Target, a gamma-glutamylcyclotransferase family protein from Cytophagales: MSEYLFTYGTLMKGFDNPFARILQDASEYAGDGHFPGLLYLVSWYPGAVYLEQNPSKVYGEIYKLSEQKELLKQLDEYEDVFEDEKESLYLRKVVPVTRTDGKIIHCWAYLYNQQVHDLPVIPEGDFKKISL

Starting minibinder: MIAETLKGVIDYLFDVGNEVVVLRVRKERKEEMLKLLREVLDEYVVVATDDPDNPKFVSVRIVKKSDLQ

Folding the sequences together gives this model.
Amino acid sequence: MSEYLFTYGTLMKGFDNPFARILQDASEYAGDGHFPGLLYLVSWYPGAVYLEQNPSKVYGEIYKLSEQKELLKQLDEYEDVFEDEKESLYLRKVVPVTRTDGKIIHCWAYLYNQQVHDLPVIPEGDFKKISL
Amino acid sequence: MIAETLKGVIDYLFDVGNEVVVLRVRKERKEEMLKLLREVLDEYVVVATDDPDNPKFVSVRIVKKSDLQ
């Protein structure tokens, strides 16, 4: 059970939405990081897949959670995480995240759980960078 | 994310070599989102069809108008 969340999309600092504000109010920024995988553009929001041996990386922000149980319950609603995994838009999994100082932190991450075959790949793996 | 920011991301994706960009949009937001996208994506054709993988979504296909000549 991790105390950390890694976010790579619309929950990051600088995005104006209620759930990003909820995250900011219930957590402390703990640095930038990445995990091996691919980042896709789904709509106005991205979706990432974790691929342990993939040379591409997904970049994002790490947060240490203060009210983990209640916060993750709210974020699961935002991310359409259901008991039935097949119906879930995202799945919340623990992944090893490499922070910019090289430290490995095991973080919760919302991984995209629908077909990606026709979605465009974001080549840099960095949603903040391309969304300005 | 505002529509102008999304346009910037879509422009970038075409600049790096995509010939089509497909987005996945919930059906209940289809008409609202098409209207907004068409306002900011004036150099593109934007067409929505039912998503073949999930009946709750539409696939929004985006292509450059210049590619249709």

All structures and binding outcomes here were computed, not measured.

## Mutant 1: p.Arg29Ile

Predicted affinity after p.Arg29Ile stayed about level with the parent, meaning the best design so far. In this binder loop, arginine and isoleucine both lay against the target's Trp44, suggesting that the contact relied on the side chain's carbon atoms more than its charge. The edit was not kept.

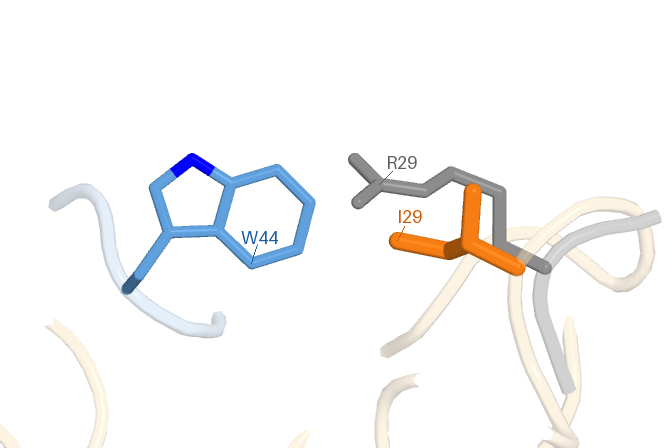
The p.Arg29Ile site, with the old side chain in gray, the new one in orange and target Trp44 in blue. Only one of the repeated predictions is pictured each time, with dashes for its possible hydrogen bonds; the text counts only contacts that most of the models share.

## Mutant 2: p.Ile2Arg

With p.Ile2Arg in place, the binder was predicted to outperform the parent. Neither residue at this first-helix position had a lasting target contact, although binder Val16 gained one with target Pro123. Arginine may suit an exposed site better than isoleucine, but the contacts did not really explain the gain. This mutant became the parent.

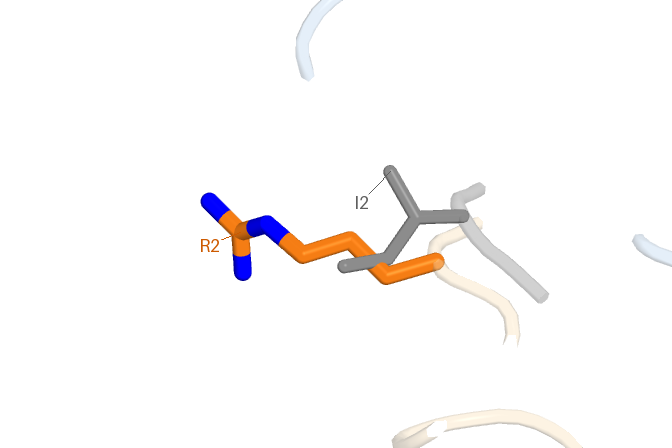
The p.Ile2Arg site, with no target residue near enough to draw.

## Mutant 3: p.Val25Lys

For p.Val25Lys, the computed binding call was much weaker than the parent. Val25, in the binder's first strand, had only grazed target Ser43, yet with lysine no reliable binding arrangement emerged. Valine favors strands, and a long, charged replacement may have disturbed the binder's own packing. Val25 stayed.

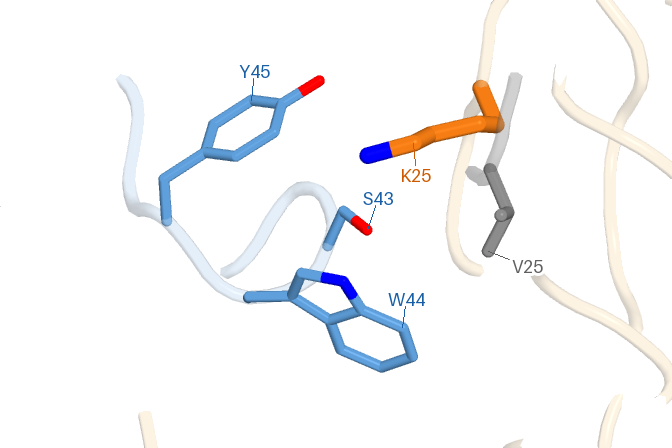
The p.Val25Lys edit beside target Ser43, Trp44 and Tyr45.

## Mutant 4: p.Val9Leu/p.Val22Glu

For the binder carrying p.Val9Leu/p.Val22Glu, modelled association was strongly disfavored relative to the parent. Binder Val9, in the first helix, had rested on target Leu41 and Ile130, while binder Val22, in the first strand, had met target Asp118. The mutant could not be placed on the target with confidence. Leucine might have crowded its site, or glutamate might have repelled Asp118, but the effects could not be separated. Both edits were dropped.

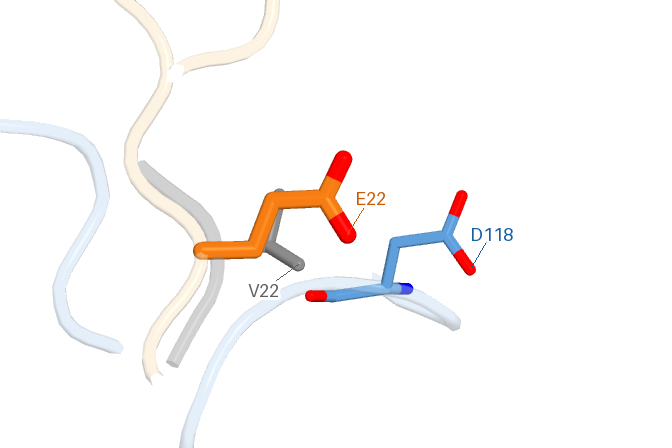
The p.Val22Glu edit beside target Asp118.

## Mutant 5: p.Met33Glu

I'd call p.Met33Glu a predicted loser against the parent. Met33, in the binder's second helix, had packed against target Trp44, and glutamate hydrogen-bonded to it instead. Binder Met1, Leu6 and Leu37 picked up Trp44 contacts while Arg29 lost its own, and the links from binder Val16 to target Pro123 and binder Arg24 to target Tyr112 disappeared. A charged group was probably a poor substitute for methionine's nonpolar cover of the ring. Met33 stayed.

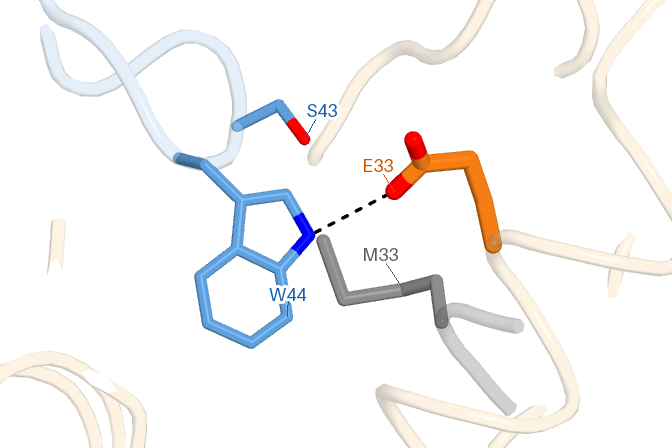
The p.Met33Glu edit with target Ser43 and Trp44.

## Mutant 6: p.Leu6Val/p.Arg29Ala

Predicted affinity after p.Leu6Val/p.Arg29Ala decreased relative to the parent. In the binder's first helix, Leu6 had brushed target Ser43, whereas valine sat against target Trp44. In the binder loop, alanine gave up the contact Arg29 had made with Trp44. Since isoleucine had kept that contact at no apparent cost, alanine may have been too short, though the valine could equally have been responsible. Neither edit was kept.

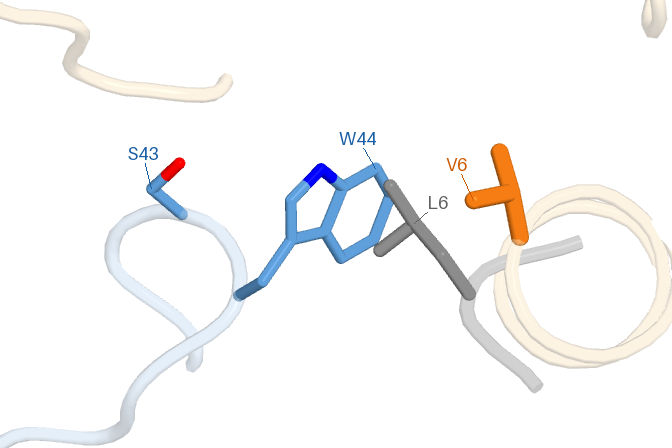
The p.Leu6Val edit with target Ser43 and Trp44.

## Mutant 7: p.Arg24Tyr

With p.Arg24Tyr in place, the binder was predicted to underperform the parent by a wide margin. Arg24, in the binder's first strand, had paired backbone to backbone with target Val42, leaned on target Leu119, and hydrogen-bonded to target Tyr112 and the Gln115 backbone. Tyrosine kept only the Val42 and Leu119 contacts.

The binder also shifted: its Leu6 reached target Trp44, but its Val16, Arg29 and Asp53 left target Pro123, Trp44 and Gln115, respectively. A rigid ring apparently could not replace arginine's flexible reach and hydrogen-bond donors. Arg24 stayed.

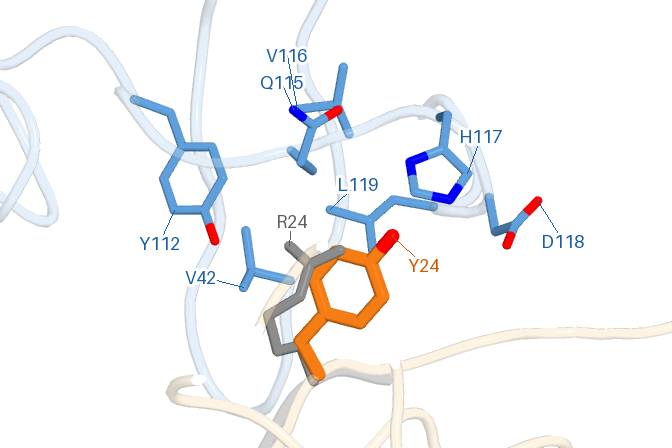
The p.Arg24Tyr edit among target residues including Val42, Tyr112, Gln115 and Leu119.

## Mutant 8: p.Val9Ser

For p.Val9Ser, the computed binding call was an improvement on the parent. Serine preserved valine's contacts from the first helix to target Leu41 and Ile130 and added a hydrogen bond to the Ile130 backbone. Elsewhere, binder Arg26 bonded to the backbone of target Glu87, and binder Met33 and Phe57 reached target Ser43 and Leu89, respectively. In exchange, binder Met1, Val16 and Arg24 lost their respective contacts with target Phe127, Pro123 and Tyr112.

A smaller side chain with a hydroxyl may have let the helix settle more comfortably beside the target's backbone. The new parent carried Arg2 and Ser9.

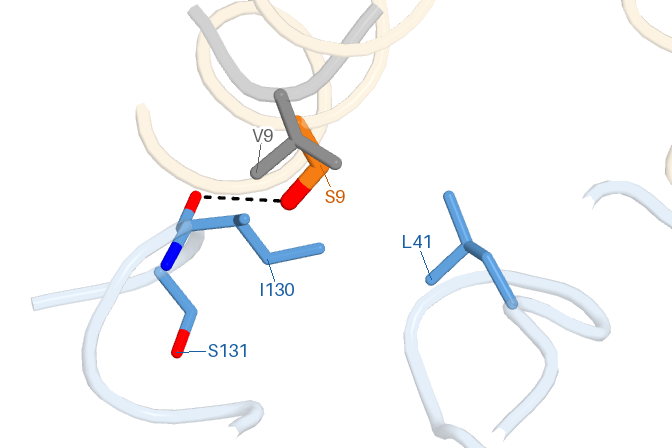
The p.Val9Ser edit with target Leu41, Ile130 and Ser131.

## Mutant 9: p.Val22Arg

For the binder carrying p.Val22Arg, modelled association was heavily disfavored relative to the parent. Like valine, arginine lay against target Asp118, and it formed no salt bridge despite the opposite charge. Binder Arg26, Asp53 and Phe57 lost their links to the target's Glu87 backbone, His117 and Gln114, respectively, while binder Val16, Arg24 and Asn54 gained links to target Pro123, Tyr112 and Gln114. My reading is that this strand site preferred a compact, branched residue. Val22 stayed.

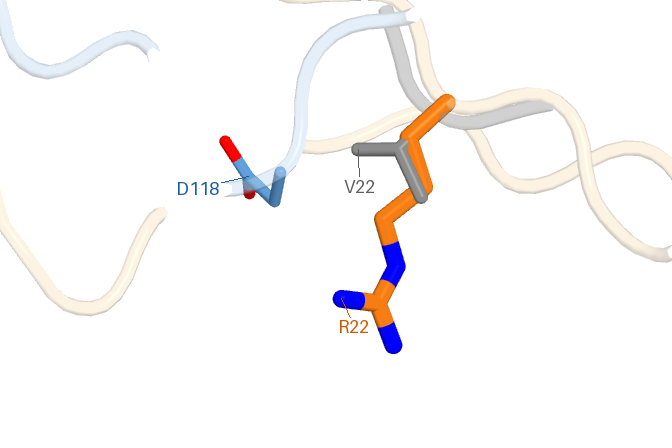
The p.Val22Arg edit beside target Asp118.

## Mutant 10: p.Asp53His/p.Asn54Val

I'd call p.Asp53His/p.Asn54Val a heavy loser for predicted binding. In this binder loop, Asp53 had hydrogen-bonded to target His117, whereas histidine rested on target Gln115. Valine packed against target Gln114, which Asn54 had only skimmed. Binder Arg24 regained target Tyr112, but binder Val25 and Glu32 left target Trp44, and binder Arg26 lost the target's Glu87 backbone. Trading a polar bond for packing may have hurt, though neither edit was tested alone. The parent was unchanged.

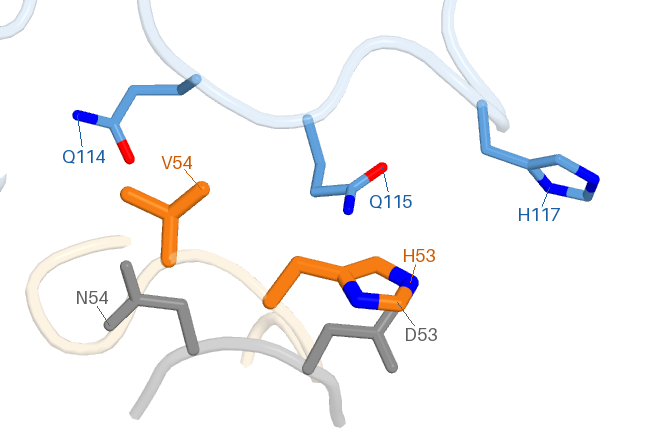
The p.Asp53His/p.Asn54Val edits with target Gln114, Gln115 and His117.

## Mutant 11: p.Ser59Arg

Predicted affinity after p.Ser59Arg fell far below the parent's. Ser59, in the binder's third strand, had made no consistent target contact, while arginine reached target Asp118 and formed a salt bridge. Binder Asn54 gained a bond to target Gln114, but binder Val25 and Glu32 again left target Trp44, and binder Arg26 lost the target's Glu87 backbone. The new ion pair perhaps did not repay the cost of fitting in a long side chain. The edit was dropped.

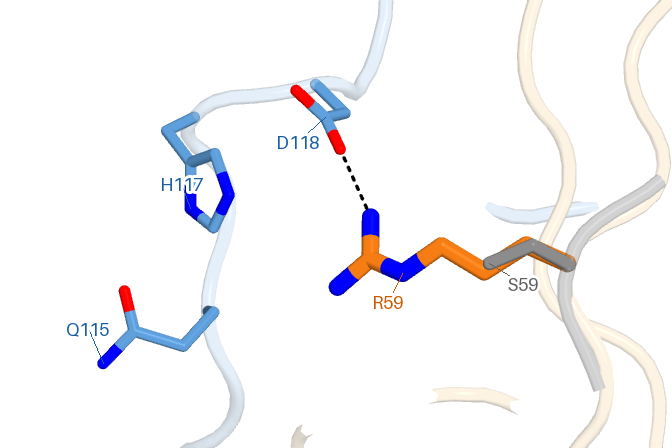
The p.Ser59Arg edit with target Gln115, His117 and Asp118.

## Mutant 12: p.Thr5Ile

With p.Thr5Ile in place, the binder was expected to underperform the parent badly. From the first helix, isoleucine touched target Ser131 just as threonine had. Binder Asn54 gained a bond to target Gln114, while binder Phe57 left that residue and binder Arg26 lost the target's Glu87 backbone. Isoleucine had found no nonpolar partner, which may explain why giving up the hydroxyl did not pay. The parent was unchanged.

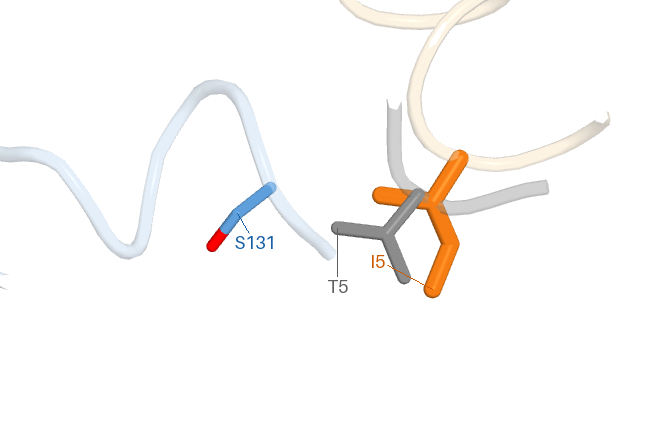
The p.Thr5Ile edit beside target Ser131.

## Mutant 13: p.Gly8Asn

For p.Gly8Asn, the computed binding call was weaker than the parent. Gly8, in the binder's first helix, had been just within reach of target Ile130, and asparagine found no stable partner. Binder Arg24 and Asn54 gained bonds to target Tyr112 and Gln114, but binder Phe57 left target Leu89 and Gln114, and binder Arg26 lost the target's Glu87 backbone. The local contacts offered no clear cause. Gly8 stayed.

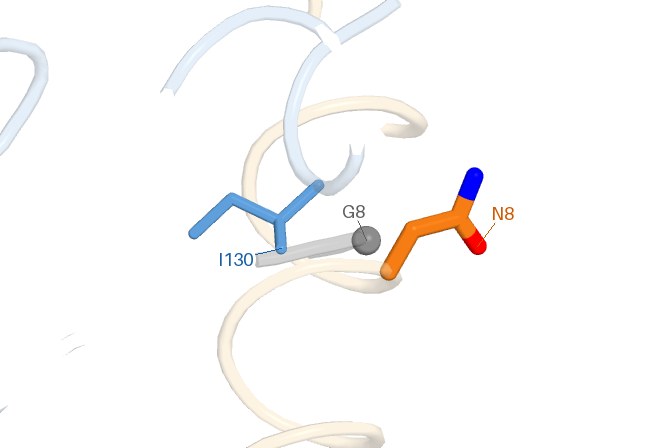
The p.Gly8Asn edit beside target Ile130.

## Mutant 14: p.Met1Gln/p.Thr5Ile

For the binder carrying p.Met1Gln/p.Thr5Ile, modelled association was favored over the parent. At the binder's N-terminus, Met1 had lacked a steady partner, whereas glutamine hydrogen-bonded to the backbones of target Gly14 and Asp16 and lay against Phe15 and Asp16. Binder Ile5 now nestled among target Phe15, Trp44 and Phe127 as well as Ser131. Binder Leu6 gained target Ser43 and Trp44, although binder Ser9 lost its bond to the target's Ile130 backbone.

Because p.Thr5Ile alone had fared so poorly on the same parent, adding p.Met1Gln made the difference. Glutamine plausibly anchored the helix end where isoleucine could reach the aromatic rings, but it was never tested without Ile5. Both edits went into the new parent.

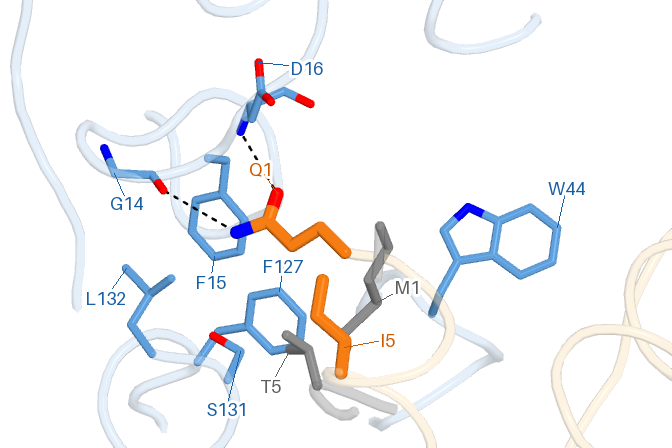
The p.Met1Gln/p.Thr5Ile edits among target residues including Gly14, Phe15, Asp16, Trp44, Phe127 and Ser131.

## Mutant 15: p.Val22Pro/p.Ser59Arg

I'd call p.Val22Pro/p.Ser59Arg a predicted loser by a large margin. Proline met target Pro120 in place of valine's contact with target Asp118, which now formed a salt bridge with binder Arg59. Binder Asn54 also bonded to target Gln114. Proline lacks a backbone NH and may have distorted the first strand, but p.Ser59Arg had already hurt an earlier parent, so the blame could not be assigned. Neither edit was kept.

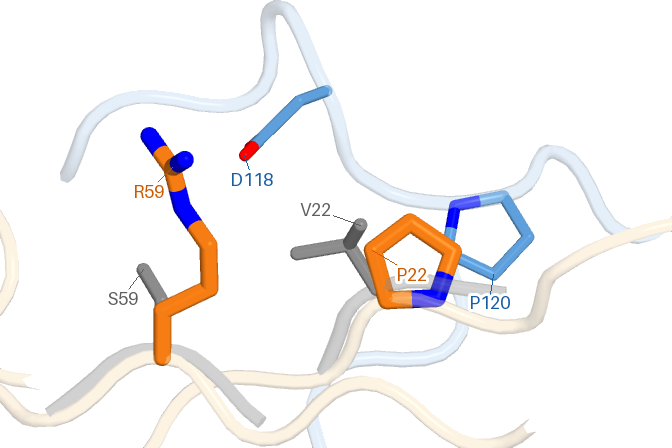
The p.Val22Pro/p.Ser59Arg edits with target Asp118 and Pro120.

## Mutant 16: p.Ser59Arg

Predicted affinity after p.Ser59Arg alone dropped sharply against the updated parent. Where serine had lacked a partner, arginine again bridged to target Asp118, and binder Asn54 bonded to target Gln114. No contacts were lost this time, so the losses in mutant 11 were unlikely to be the whole explanation. Stripping water from the charges or crowding nearby side chains might have been costly, but the contacts did not show why. Ser59 stayed.

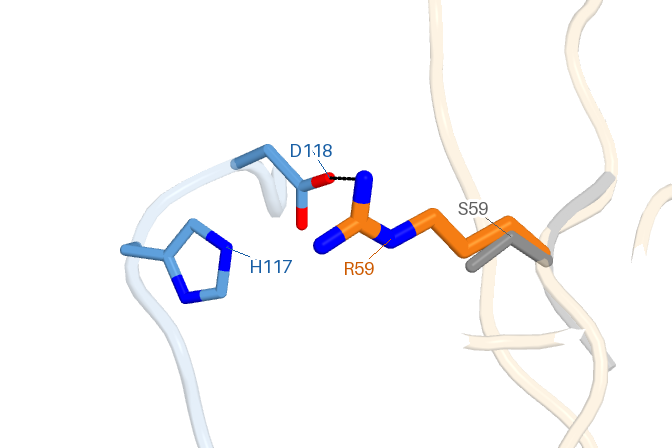
The p.Ser59Arg edit with target His117 and Asp118.

## What the predictions favored

The best design was mutant 14, carrying p.Met1Gln/p.Ile2Arg/p.Thr5Ile/p.Val9Ser. It was predicted to bind far better than the starting design, with a confidently modelled interface.

Its sequence: QRAEILKGSIDYLFDVGNEVVVLRVRKERKEEMLKLLREVLDEYVVVATDDPDNPKFVSVRIVKKSDLQ

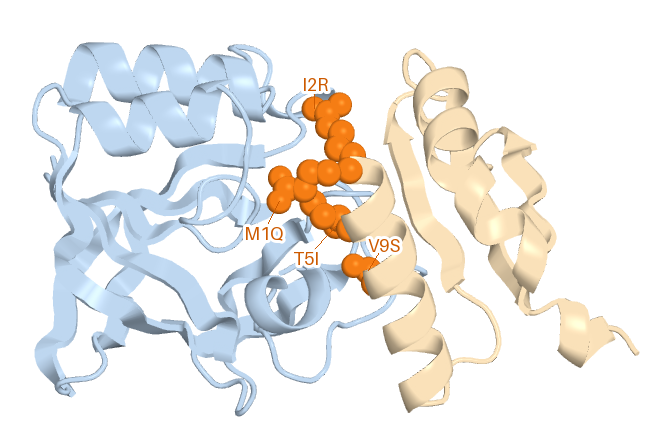
The whole final complex, with the target in pale blue, the binder in pale orange and side chains that differ from the start as orange spheres.

The predictions favored nonpolar cover around target Trp44, supplied by binder Ile5, Leu6, Met33 and Leu36 alongside the long side chains of Arg2 and Arg29. Ile5 was favored only together with Gln1, which bonded to the target's Gly14–Asp16 loop. Further along the helix, they favored a small serine at binder position 9 against target Leu41, although its hydrogen bond did not persist. Binder Tyr12 covered target Pro123 and Ile130, while binder Leu13 and Leu23 covered target Leu41 and Pro120.

On the binder's first strand, they favored compact valines at positions 22 and 25, and arginine at 24, paired with target Val42 and bonded to the Gln115 backbone. Binder Arg26 and Lys56 supplied positive charges for target Asp80 and Glu87, binder Asp53 bonded to target His117, and binder Phe57 rested on target Leu89 and Gln114.

The binder edits to avoid, on these predictions, were long charged side chains at 22 or 25, glutamate at 33, tyrosine at 24, asparagine at 8, the histidine and valine pair at 53 and 54, and arginine at 59, even with its salt bridge to target Asp118.